The target is a ParB/Spo0J HTH domain-containing protein from Cyanophyceae.

Target sequence: MSWESFVSSRLPLLNLPDEVIEALRQGQIEYTKAQAIARLKDTQARQALLFEAIQENLSLKEILERIRLQRKPQEKPQSLKTLFKETSNRLQKAKFWDNPEKQQVLEKLLKQMEALLAEE

Starting antibody Fv, numbered sequentially along each chain: VH: EVQLVQSGAEVKKPGSSVKVSCKASGGTYNPPTLSWVRQAPGQGLEWMGAIILRLGMPNYAQKFQGRVTITADESTSTAYMELSSLRSEDTAVYYCARKTKDHGSFNYWGQGTLVTVSS VL: NFMLTQPHSVSESPGKTVTISCTRSSGSIGLKYVQWYQQRPGSAPTTVIYEDTKRPSGVPDRFSGSIDSSSNSASLTISGLKTEDEADYYCQSFDSTLGQNVFGGGTKLTVL

Structure prediction before any mutation:
């Protein structure tokens, strides 16, 4: 085992919370799910998510969405730059690229944005 | 397929504690969690908490935090719910219940245990 | 944390259709599946709808479930109402923030 392999795959296991390590050891959750749940630092929220993940047999995608929802979004208005970045990221990951009608709408929007940039 | 058999009715005085048991038998699938749900006379169903049976890790409803203790004994396939500092408002039928593997619903219920709190 | 609010009671005549609502107080009703239970006096609840719209085996097809995002509610609809449908009905969902199951307050259905 290389030192890099040990650091990347073994040391993170040593840092998992005790309840998460035990669930992984008993085979009640998979490693990638355990790593995701461990990202929550609030102990009560982490244990609640672990409980739901086991009881409801959550997928990794569902666990990551729960983590996003448990991090309360900022209630302050987002800057326009932040809104653009988040929207662009969602568009790149969304399956809406399989929808020709939405592609046409997006193309028109992108052309409008290009026109704004050209005015400078 | 899974049967849940609970301990018998109990009469308790205010300020005391009660411990209700729920024994699982039958079936080849053992769901990972078991919940406790109570129902006061003429009232609705109230989820009290649950336990991940193999971990012994409970999760309690906020209302019962500090008064309820849920445990399990894997060797006897029995779960327990203990409610302390009993009040007359704790008079209820106490059910154990399990969800199916497919999620979504509590399909397995014990017969219920009536706990009466009176002086 | 959220509550599920149901009407306290509903009544309708045999052969008619009744709808029992279940409104989620905060967060989207669509975030987690909704289950519906029937409970007769002296008995434990039984499932009539799970995962919003599905019926367990043995539940008549006159029972149906639906979700309405605009009112943030789930509904149980019983068509062709029979006297045997007279019971208490509960909706139930899951609070992912607390890791807890939540029941609605229950609805007494009377068949007149």
């Amino acid at each position: 085992m290389s030192w890099e392999s040990f650091v990347s795959s073994r040391l993170p296991l040593l840092n998992l919370p005790d309840e998460v390590i035990e669930a992984l050891r008993q085979g009640q959750i998979e490693y990638t799910k355990a790593q995701a749940i461990a990202r929550l630092k609030d102990t009560q929220a982490r244990q609640a998510l672990l409980f739901e993940a086991i009881q409801e047999n959550l997928s990794l995608k569902e666990i990551l969405e729960r983590i996003r929802l448990q991090r309360k979004p900022q209630e302050k208005p987002q800057s326009l730059k932040t809104l653009f970045k988040e929207t662009s990221n969602r568009l790149q990951k969304a399956k809406f690229w399989d929808n020709p009608e939405k592609q046409q709408v997006l193309e028109k929007l992108l052309k409008q944005m290009e026109a704004l940039l050209a005015e400078e | 397929e899974v049967q849940l058999v609970q301990s018998g009715a109990e009469v308790k005085k205010p300020g005391s504690s009660v411990k209700v048991s729920c024994k699982a038998s039958g079936g080849t699938y053992n769901p990972p969690t078991l919940s406790w749900v109570r129902q006061a006379p003429g009232q609705g169903l109230e989820w009290m908490g649950a336990i991940i049976l193999r971990l012994g890790m409970p999760n309690y409803a906020q209302k019962f935090q500090g008064r309820v203790t849920i445990t399990a004994d894997e060797s006897t396939s029995t779960a327990y719910m203990e409610l302390s500092s009993l009040r007359s408002e704790d008079t209820a039928v106490y059910y154990c219940a399990r969800k199916t593997k497919d999620h979504g619903s509590f399909n397995y219920w014990g017969q219920g245990t009536l706990v009466t709190v009176s002086s | 944390n959220f509550m599920l609010t149901q009407p306290h009671s509903v009544s309708e005549s045999p052969g008619k259709t009744v709808t029992i609502s279940c409104t989620r107080s905060s967060g989207s009703i669509g975030l987690k599946y909704v289950q519906w239970y029937q409970q007769r006096p002296g008995s434990a609840p039984t499932t009539v709808i799970y995962e919003d719209t599905k019926r367990p085996s043995g539940v008549p097809d006159r029972f149906s479930g639906s979700i309405d995002s605009s009112s943030n509610s789930a509904s149980l609809t019983i068509s062709g109402l029979k006297t045997e449908d007279e019971a208490d009905y509960y909706c139930q969902s899951f609070d992912s923030t607390l890791g807890q199951n939540v029941f609605g307050g229950g609805t007494k259905l009377t068949v007149l």

All structures and binding outcomes here are predicted rather than measured.

The first mutant combines heavy-chain L55Y with light-chain F94Y and L98I. In CDR-H2, L55 rests against target E22, A23 and Q26; in CDR-L3, F94 lies against target E52 and L98 grazes target A48. With these mutations, predicted binding suffers. No reliable pose emerges, so the cause cannot be traced, and the starting design remains the template.

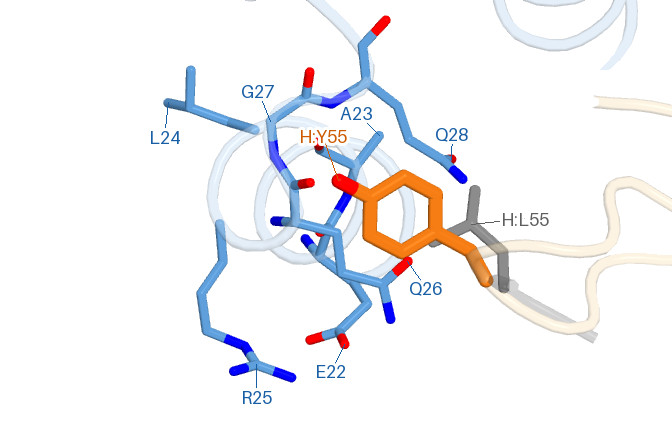
Heavy-chain L55Y overlaid on the template's pose near target E22, A23 and Q26, with the old side chain gray, the new one orange and target residues blue. The close-ups each come from a single predicted structure, whose polar contacts are dashed; the text follows the consensus of the predictions, so the two can differ.

Light-chain S96K replaces a CDR-L3 serine that hydrogen-bonds to target E52 and R66 and makes a backbone hydrogen bond with target Q70. The mutation weakens predicted binding. The lysine cannot be placed with confidence, but a small hydroxyl may suit this site better than a long, positive side chain beside R66.

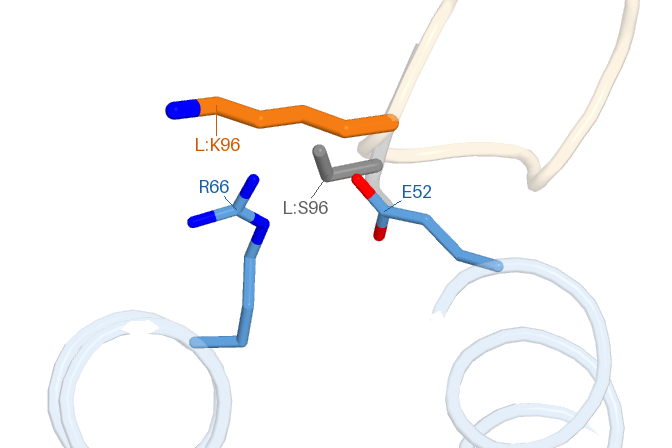
Light-chain S96K with target E52 and R66.

Heavy-chain R54F comes with light-chain S96N and T97R. R54, in CDR-H2, brushes target Q26 and Q28, S96 bonds to target E52, R66 and Q70, and T97 just reaches target A48 and Q70. After these mutations, the binder is expected to lose affinity relative to the template. Its placement is uncertain, though losing the serine's bonds may again contribute.

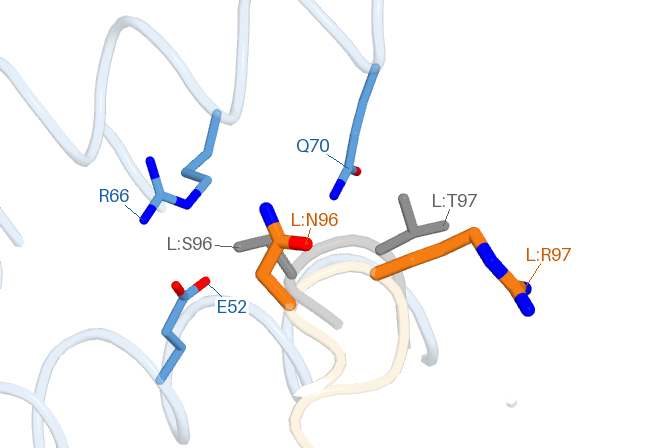
Light-chain S96N and T97R with target E52, R66 and Q70.

Heavy-chain L55I and M57L are joined by light-chain G99L. L55 contacts target E22, A23 and Q26, M57 lies against target E19, L50 and F51, and G99, in CDR-L3, skims target A48 and F51. For this set, predicted binding improves, and the mutant becomes the template.

I55 keeps target E22 and A23, L57 settles against target Q47 and L50, and L99 covers target A48 and E52. Heavy-chain P32 and R54 now meet target Q28 and Q26 respectively, and heavy-chain L53 gains a backbone hydrogen bond with Q28, while light-chain S96 loses its bond to target R66. Branched aliphatic side chains plausibly fit these helical surfaces better, although this mutant cannot separate their contributions.

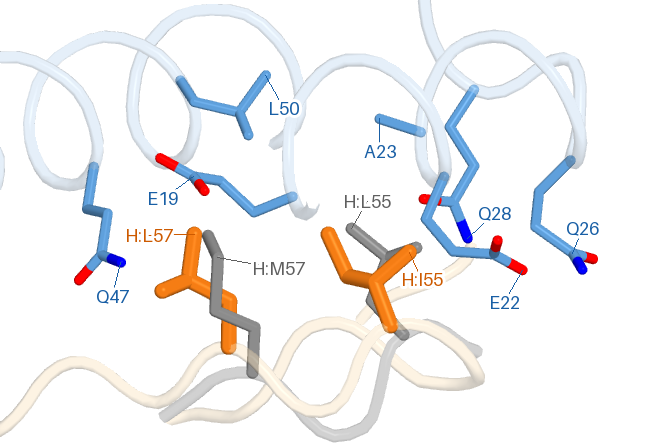
Heavy-chain L55I and M57L with target E19, E22, A23, Q26, Q47 and L50.

Heavy-chain L57N puts an amide in place of the leucine lying against target Q47 and L50. It weakens modelled binding and yields no dependable pose. Since the side chains are similar in size, the likely cost is the loss of nonpolar surface beside L50.

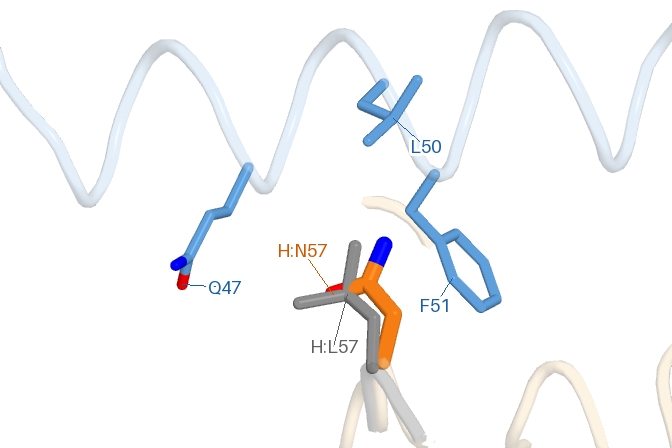
Heavy-chain L57N overlaid on the template's pose near target Q47, L50 and F51.

Heavy-chain L57H and K99T accompany light-chain S96N. L57 contacts target Q47 and L50, K99 in CDR-H3 forms a salt bridge with target E56, and S96 now only grazes target E52 and R66. After these mutations, the binder shows a large predicted loss in affinity. The new contacts are unresolved; a more polar residue at 57 and removal of the long lysine could both matter.

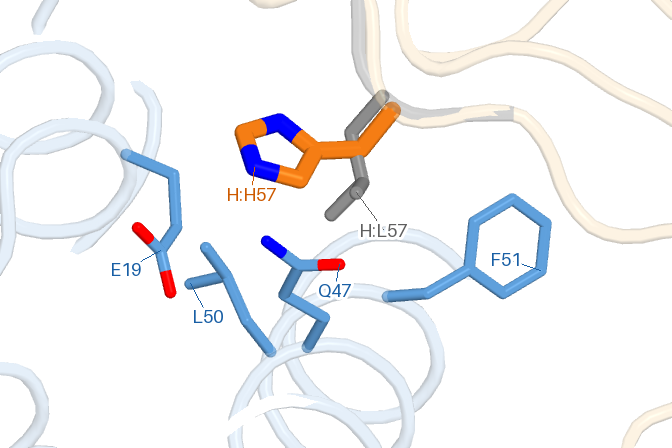
Heavy-chain L57H overlaid on the template's pose near target E19, Q47, L50 and F51.

Heavy-chain R54K is combined with light-chain S28D and K32S, both in CDR-L1. R54 lies against target Q26 and hydrogen-bonds to it, S28 has no stable target contact, and K32 forms a salt bridge with target E52 while sitting near the like charge of target R66. Here predicted binding suffers greatly. Without a trustworthy pose, the loss cannot be assigned to any one mutation.

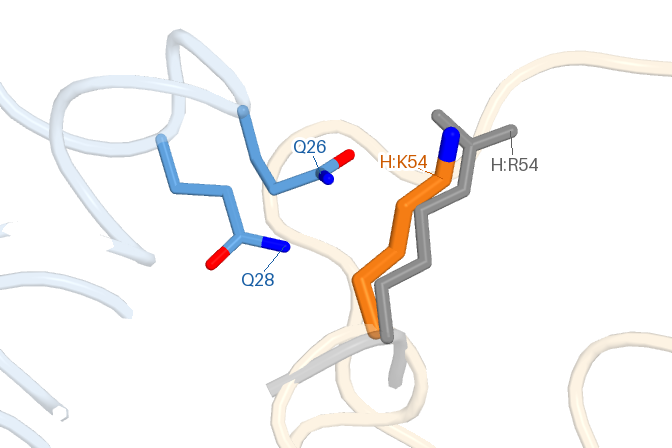
Heavy-chain R54K overlaid on the template's pose near target Q26 and Q28.

Light-chain Y33K changes a CDR-L1 tyrosine that makes no consistent contact with the target. The mutation improves predicted binding and joins the template. The lysine has no steady partner either, although heavy-chain K101 gains a backbone hydrogen bond with target N57. A positive charge may complement the acidic E52 and E56 of the target, but direct contacts do not explain the gain.

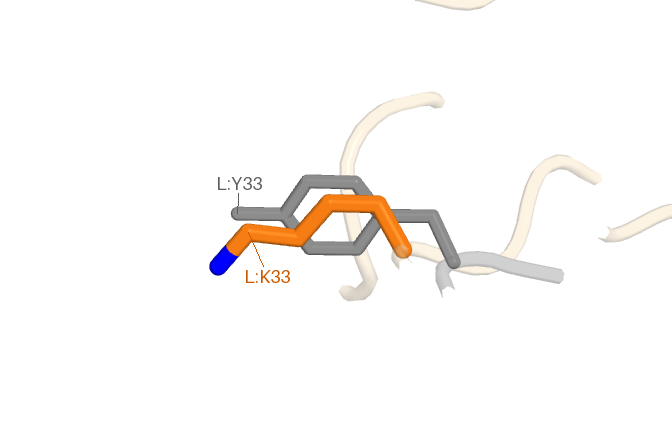
Light-chain Y33K, with no target residue close enough to draw.

Heavy-chain G104A comes with light-chain K32N and N101L. G104, in CDR-H3, has no stable contact, K32 pairs with target E52 near target R66, and N101, in CDR-L3, brushes target Q55 and E56. After these mutations, the binder is expected to gain affinity, and all three enter the template.

A104 now rests on target E56 and L101 on target Q55, while N32 only skims E52 and R66. On the heavy chain, framework W47 reaches target F51, T33 trades packing for a hydrogen bond with Q55, K99 exchanges its E56 salt bridge for a hydrogen bond to the backbone of target I54, and K101 loses its bond with target N57. Added nonpolar packing and less repulsion from R66 may together outweigh the lost salt bridges.

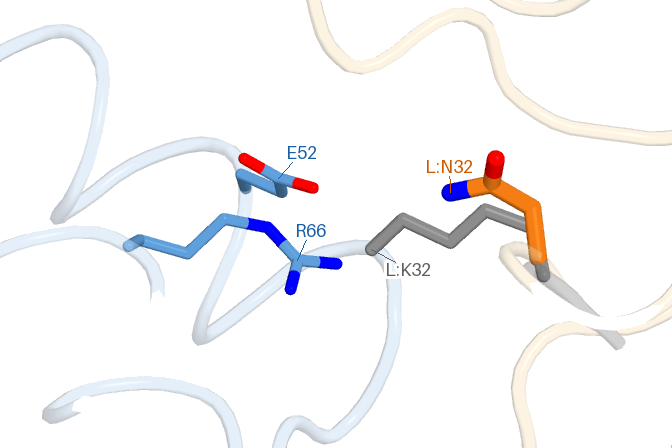
Light-chain K32N near target E52 and R66, with the earlier binder overlaid on the new pose.

Heavy-chain N107D adds a negative charge at a CDR-H3 position with no lasting target contact. Predicted binding is essentially unaffected, and the template keeps N107. The aspartate also finds no partner, which probably explains the tolerance.

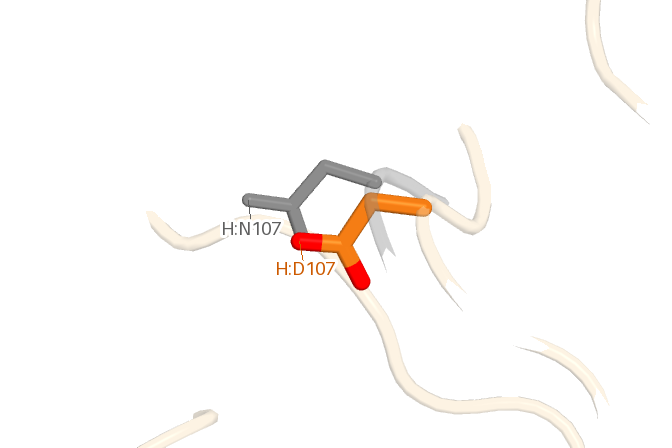
Heavy-chain N107D, with no target residue close enough to draw.

Heavy-chain I55L restores the starting residue where isoleucine touches target E22 and A23. The reversal weakens predicted binding. Leucine touches the same residues, and heavy-chain K101 gains a hydrogen bond to the backbone of target G27, so the contacts offer no clear explanation. Isoleucine's branch near the backbone may fit the helix or hold the loop better.

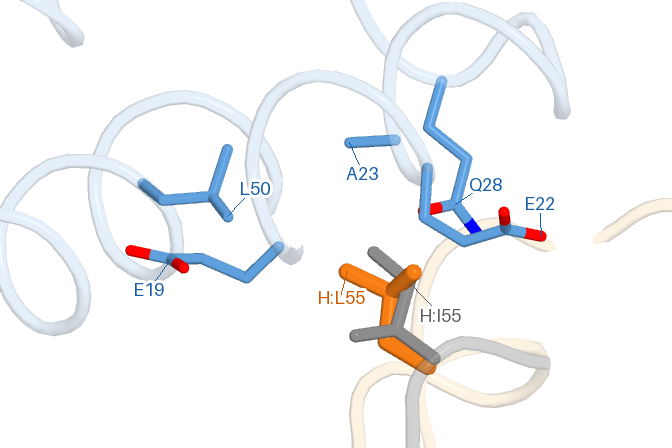
Heavy-chain I55L with target E19, E22, A23, Q28 and L50.

Light-chain L101Y puts an aromatic ring where leucine rests on target Q55. After this mutation, computed affinity falls far below that of the template. The tyrosine contacts and hydrogen-bonds to target Q55 and E56, while heavy-chain T33 regains its Q55 packing and heavy-chain K99 its E56 salt bridge. However, heavy-chain W47 leaves target F51, and the backbone hydrogen bonds linking heavy-chain K99 to target I54 and heavy-chain D102 to target N57 disappear. The ring's bulk probably shifts the interface at a cost its new bonds cannot repay.

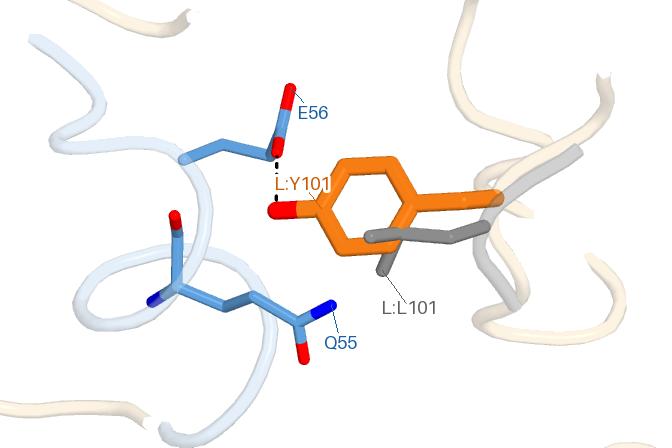
Light-chain L101Y with target Q55 and E56.

Heavy-chain I52V, R54K and T100P are made together. I52, in CDR-H2, spans target F51 and I54, R54 bonds to target Q26, and T100, in CDR-H3, has no stable contact. With this combination, modelled binding suffers. V52 keeps F51 but misses I54, K54 touches Q26 without the hydrogen bond, and P100 has no partner, while heavy-chain K101 bonds to the backbone of target G27. Either lost contact could be responsible, as could proline's constraint on the loop.

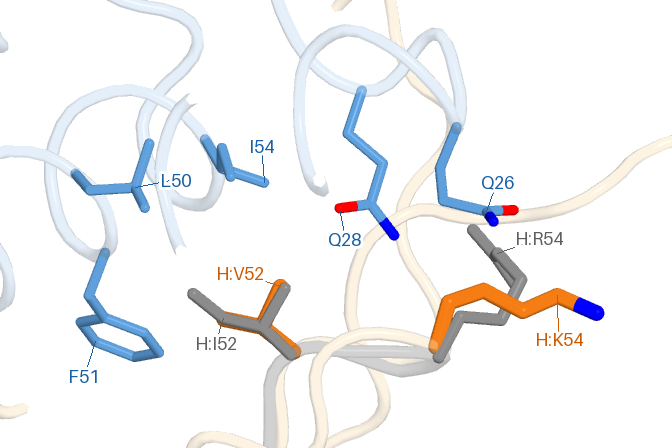
Heavy-chain I52V and R54K with target Q26, Q28, L50, F51 and I54.

Another mutant carries heavy-chain R54H, L57T and K101Y. R54 bonds to target Q26, L57 lies against target Q47, and K101 just reaches target G27. These mutations weaken predicted binding. H54 touches Q26 without bonding, and T57 loses steady contact. Y101 meets target Q28 and hydrogen-bonds to target E30, and light-chain E51 bonds to target N57, but these additions seem not to offset the losses in CDR-H2.

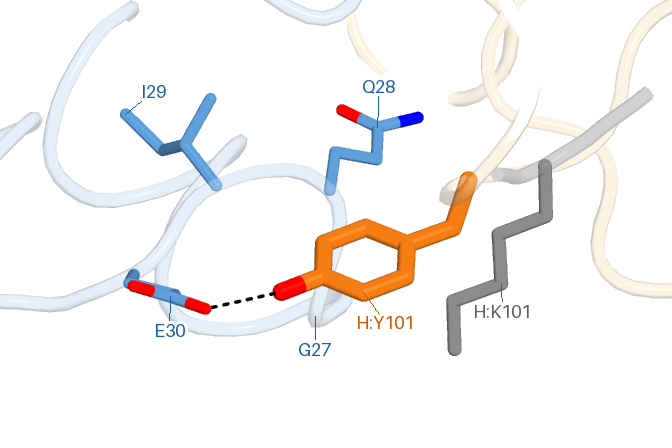
Heavy-chain K101Y with target G27, Q28, I29 and E30.

Heavy-chain T33Q and L57S are joined by light-chain K33W. T33, in CDR-H1, hydrogen-bonds to target Q55, L57 touches target Q47, and in the current template K33 bonds to the backbone of target E56 and N57. After these mutations, the binder is expected to show a large loss in affinity.

Q33 keeps the Q55 bond, S57 disengages, and W33 lies against E56, keeping that backbone bond but not the one to N57. Heavy-chain R54 gains a salt bridge with target E22, and heavy-chain L53 moves its backbone bond from target Q28 to Q26. Heavy-chain P32 and W47 lose target I54 and F51 respectively, suggesting that poorer hydrophobic coverage contributes to the drop.

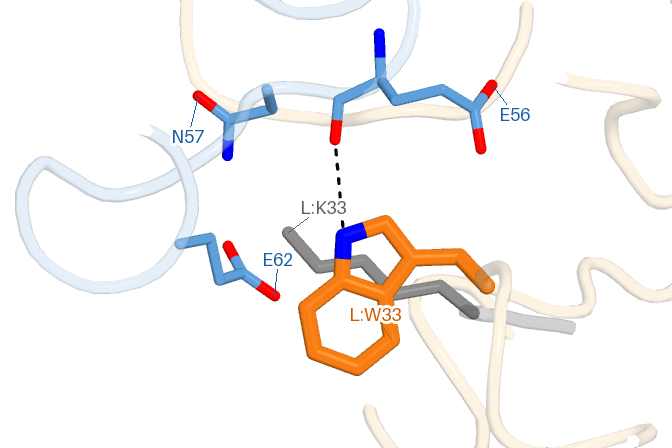
Light-chain K33W with target E56, N57 and E62.

Light-chain L31I alters a CDR-L1 leucine that only brushes target R66. It has no appreciable effect on predicted binding, and the template keeps L31. Isoleucine makes the same glancing contact, so branching probably matters little at this edge.

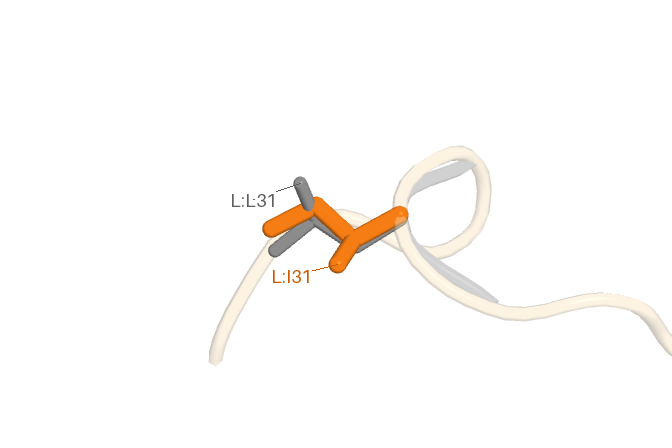
Light-chain L31I, with no target residue close enough to draw.

Heavy-chain N59D and D102S accompany light-chain S96D. N59, in CDR-H2, rests on target F51, D102, in CDR-H3, makes a backbone hydrogen bond with target N57, and S96 hydrogen-bonds to target E52. For this set, predicted binding suffers greatly. D59 and S102 preserve their contacts. D96 forms salt bridges with target R66 and R71 but sits near the negative E52, and heavy-chain W47 loses F51. Repulsion from E52 and a new charge against the F51 ring are both plausible causes.

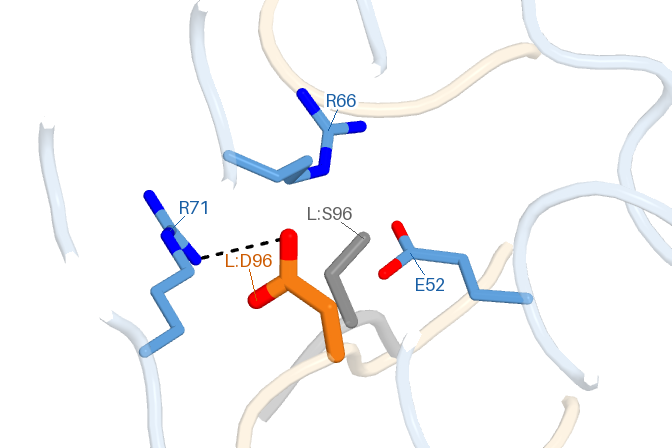
Light-chain S96D with target E52, R66 and R71.

The best design overall is the template established by the ninth mutant: VH: EVQLVQSGAEVKKPGSSVKVSCKASGGTYNPPTLSWVRQAPGQGLEWMGAIILRIGLPNYAQKFQGRVTITADESTSTAYMELSSLRSEDTAVYYCARKTKDHASFNYWGQGTLVTVSS VL: NFMLTQPHSVSESPGKTVTISCTRSSGSIGLNKVQWYQQRPGSAPTTVIYEDTKRPSGVPDRFSGSIDSSSNSASLTISGLKTEDEADYYCQSFDSTLLQLVFGGGTKLTVL

It carries heavy-chain L55I, M57L and G104A with light-chain K32N, Y33K, G99L and N101L. Its predicted binding is far better than that of the starting design, and its interface is modelled with moderate confidence.

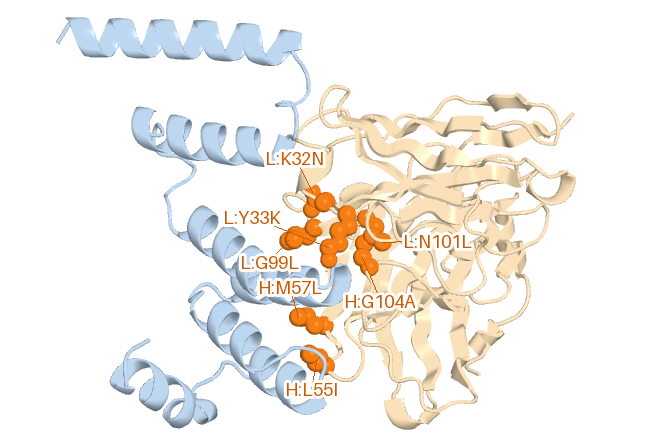
The whole final complex, with the target pale blue, the binder pale orange and side chains that differ from the start as orange spheres.

The predictions favor a binder that covers target F51 and I54 closely, here through heavy-chain P32, W47, A50, I52 and N59 and light-chain F94. Around this patch they favor aliphatic side chains. Single mutations support isoleucine over leucine at heavy-chain 55, leucine over asparagine at heavy-chain 57, and leucine over tyrosine at light-chain 101. Heavy-chain A104 and light-chain L99 fit the pattern, but are supported only as parts of combinations.

Among polar residues, the predictions favor a small serine at light-chain 96 beside target E52, and lysine at light-chain 33 near the backbone of target E56 and N57. The best design also keeps heavy-chain T33, R54 and K99, which hydrogen-bond to target Q55, Q26 and the I54 backbone respectively, though none is tested alone.

The models disfavor polar replacements at heavy-chain 57, an aromatic ring at light-chain 101, and lysine or, less certainly, aspartate at light-chain 96. Extra hydrogen bonds and salt bridges do not rescue predicted binding in any mutant that loses packing on target F51 or I54.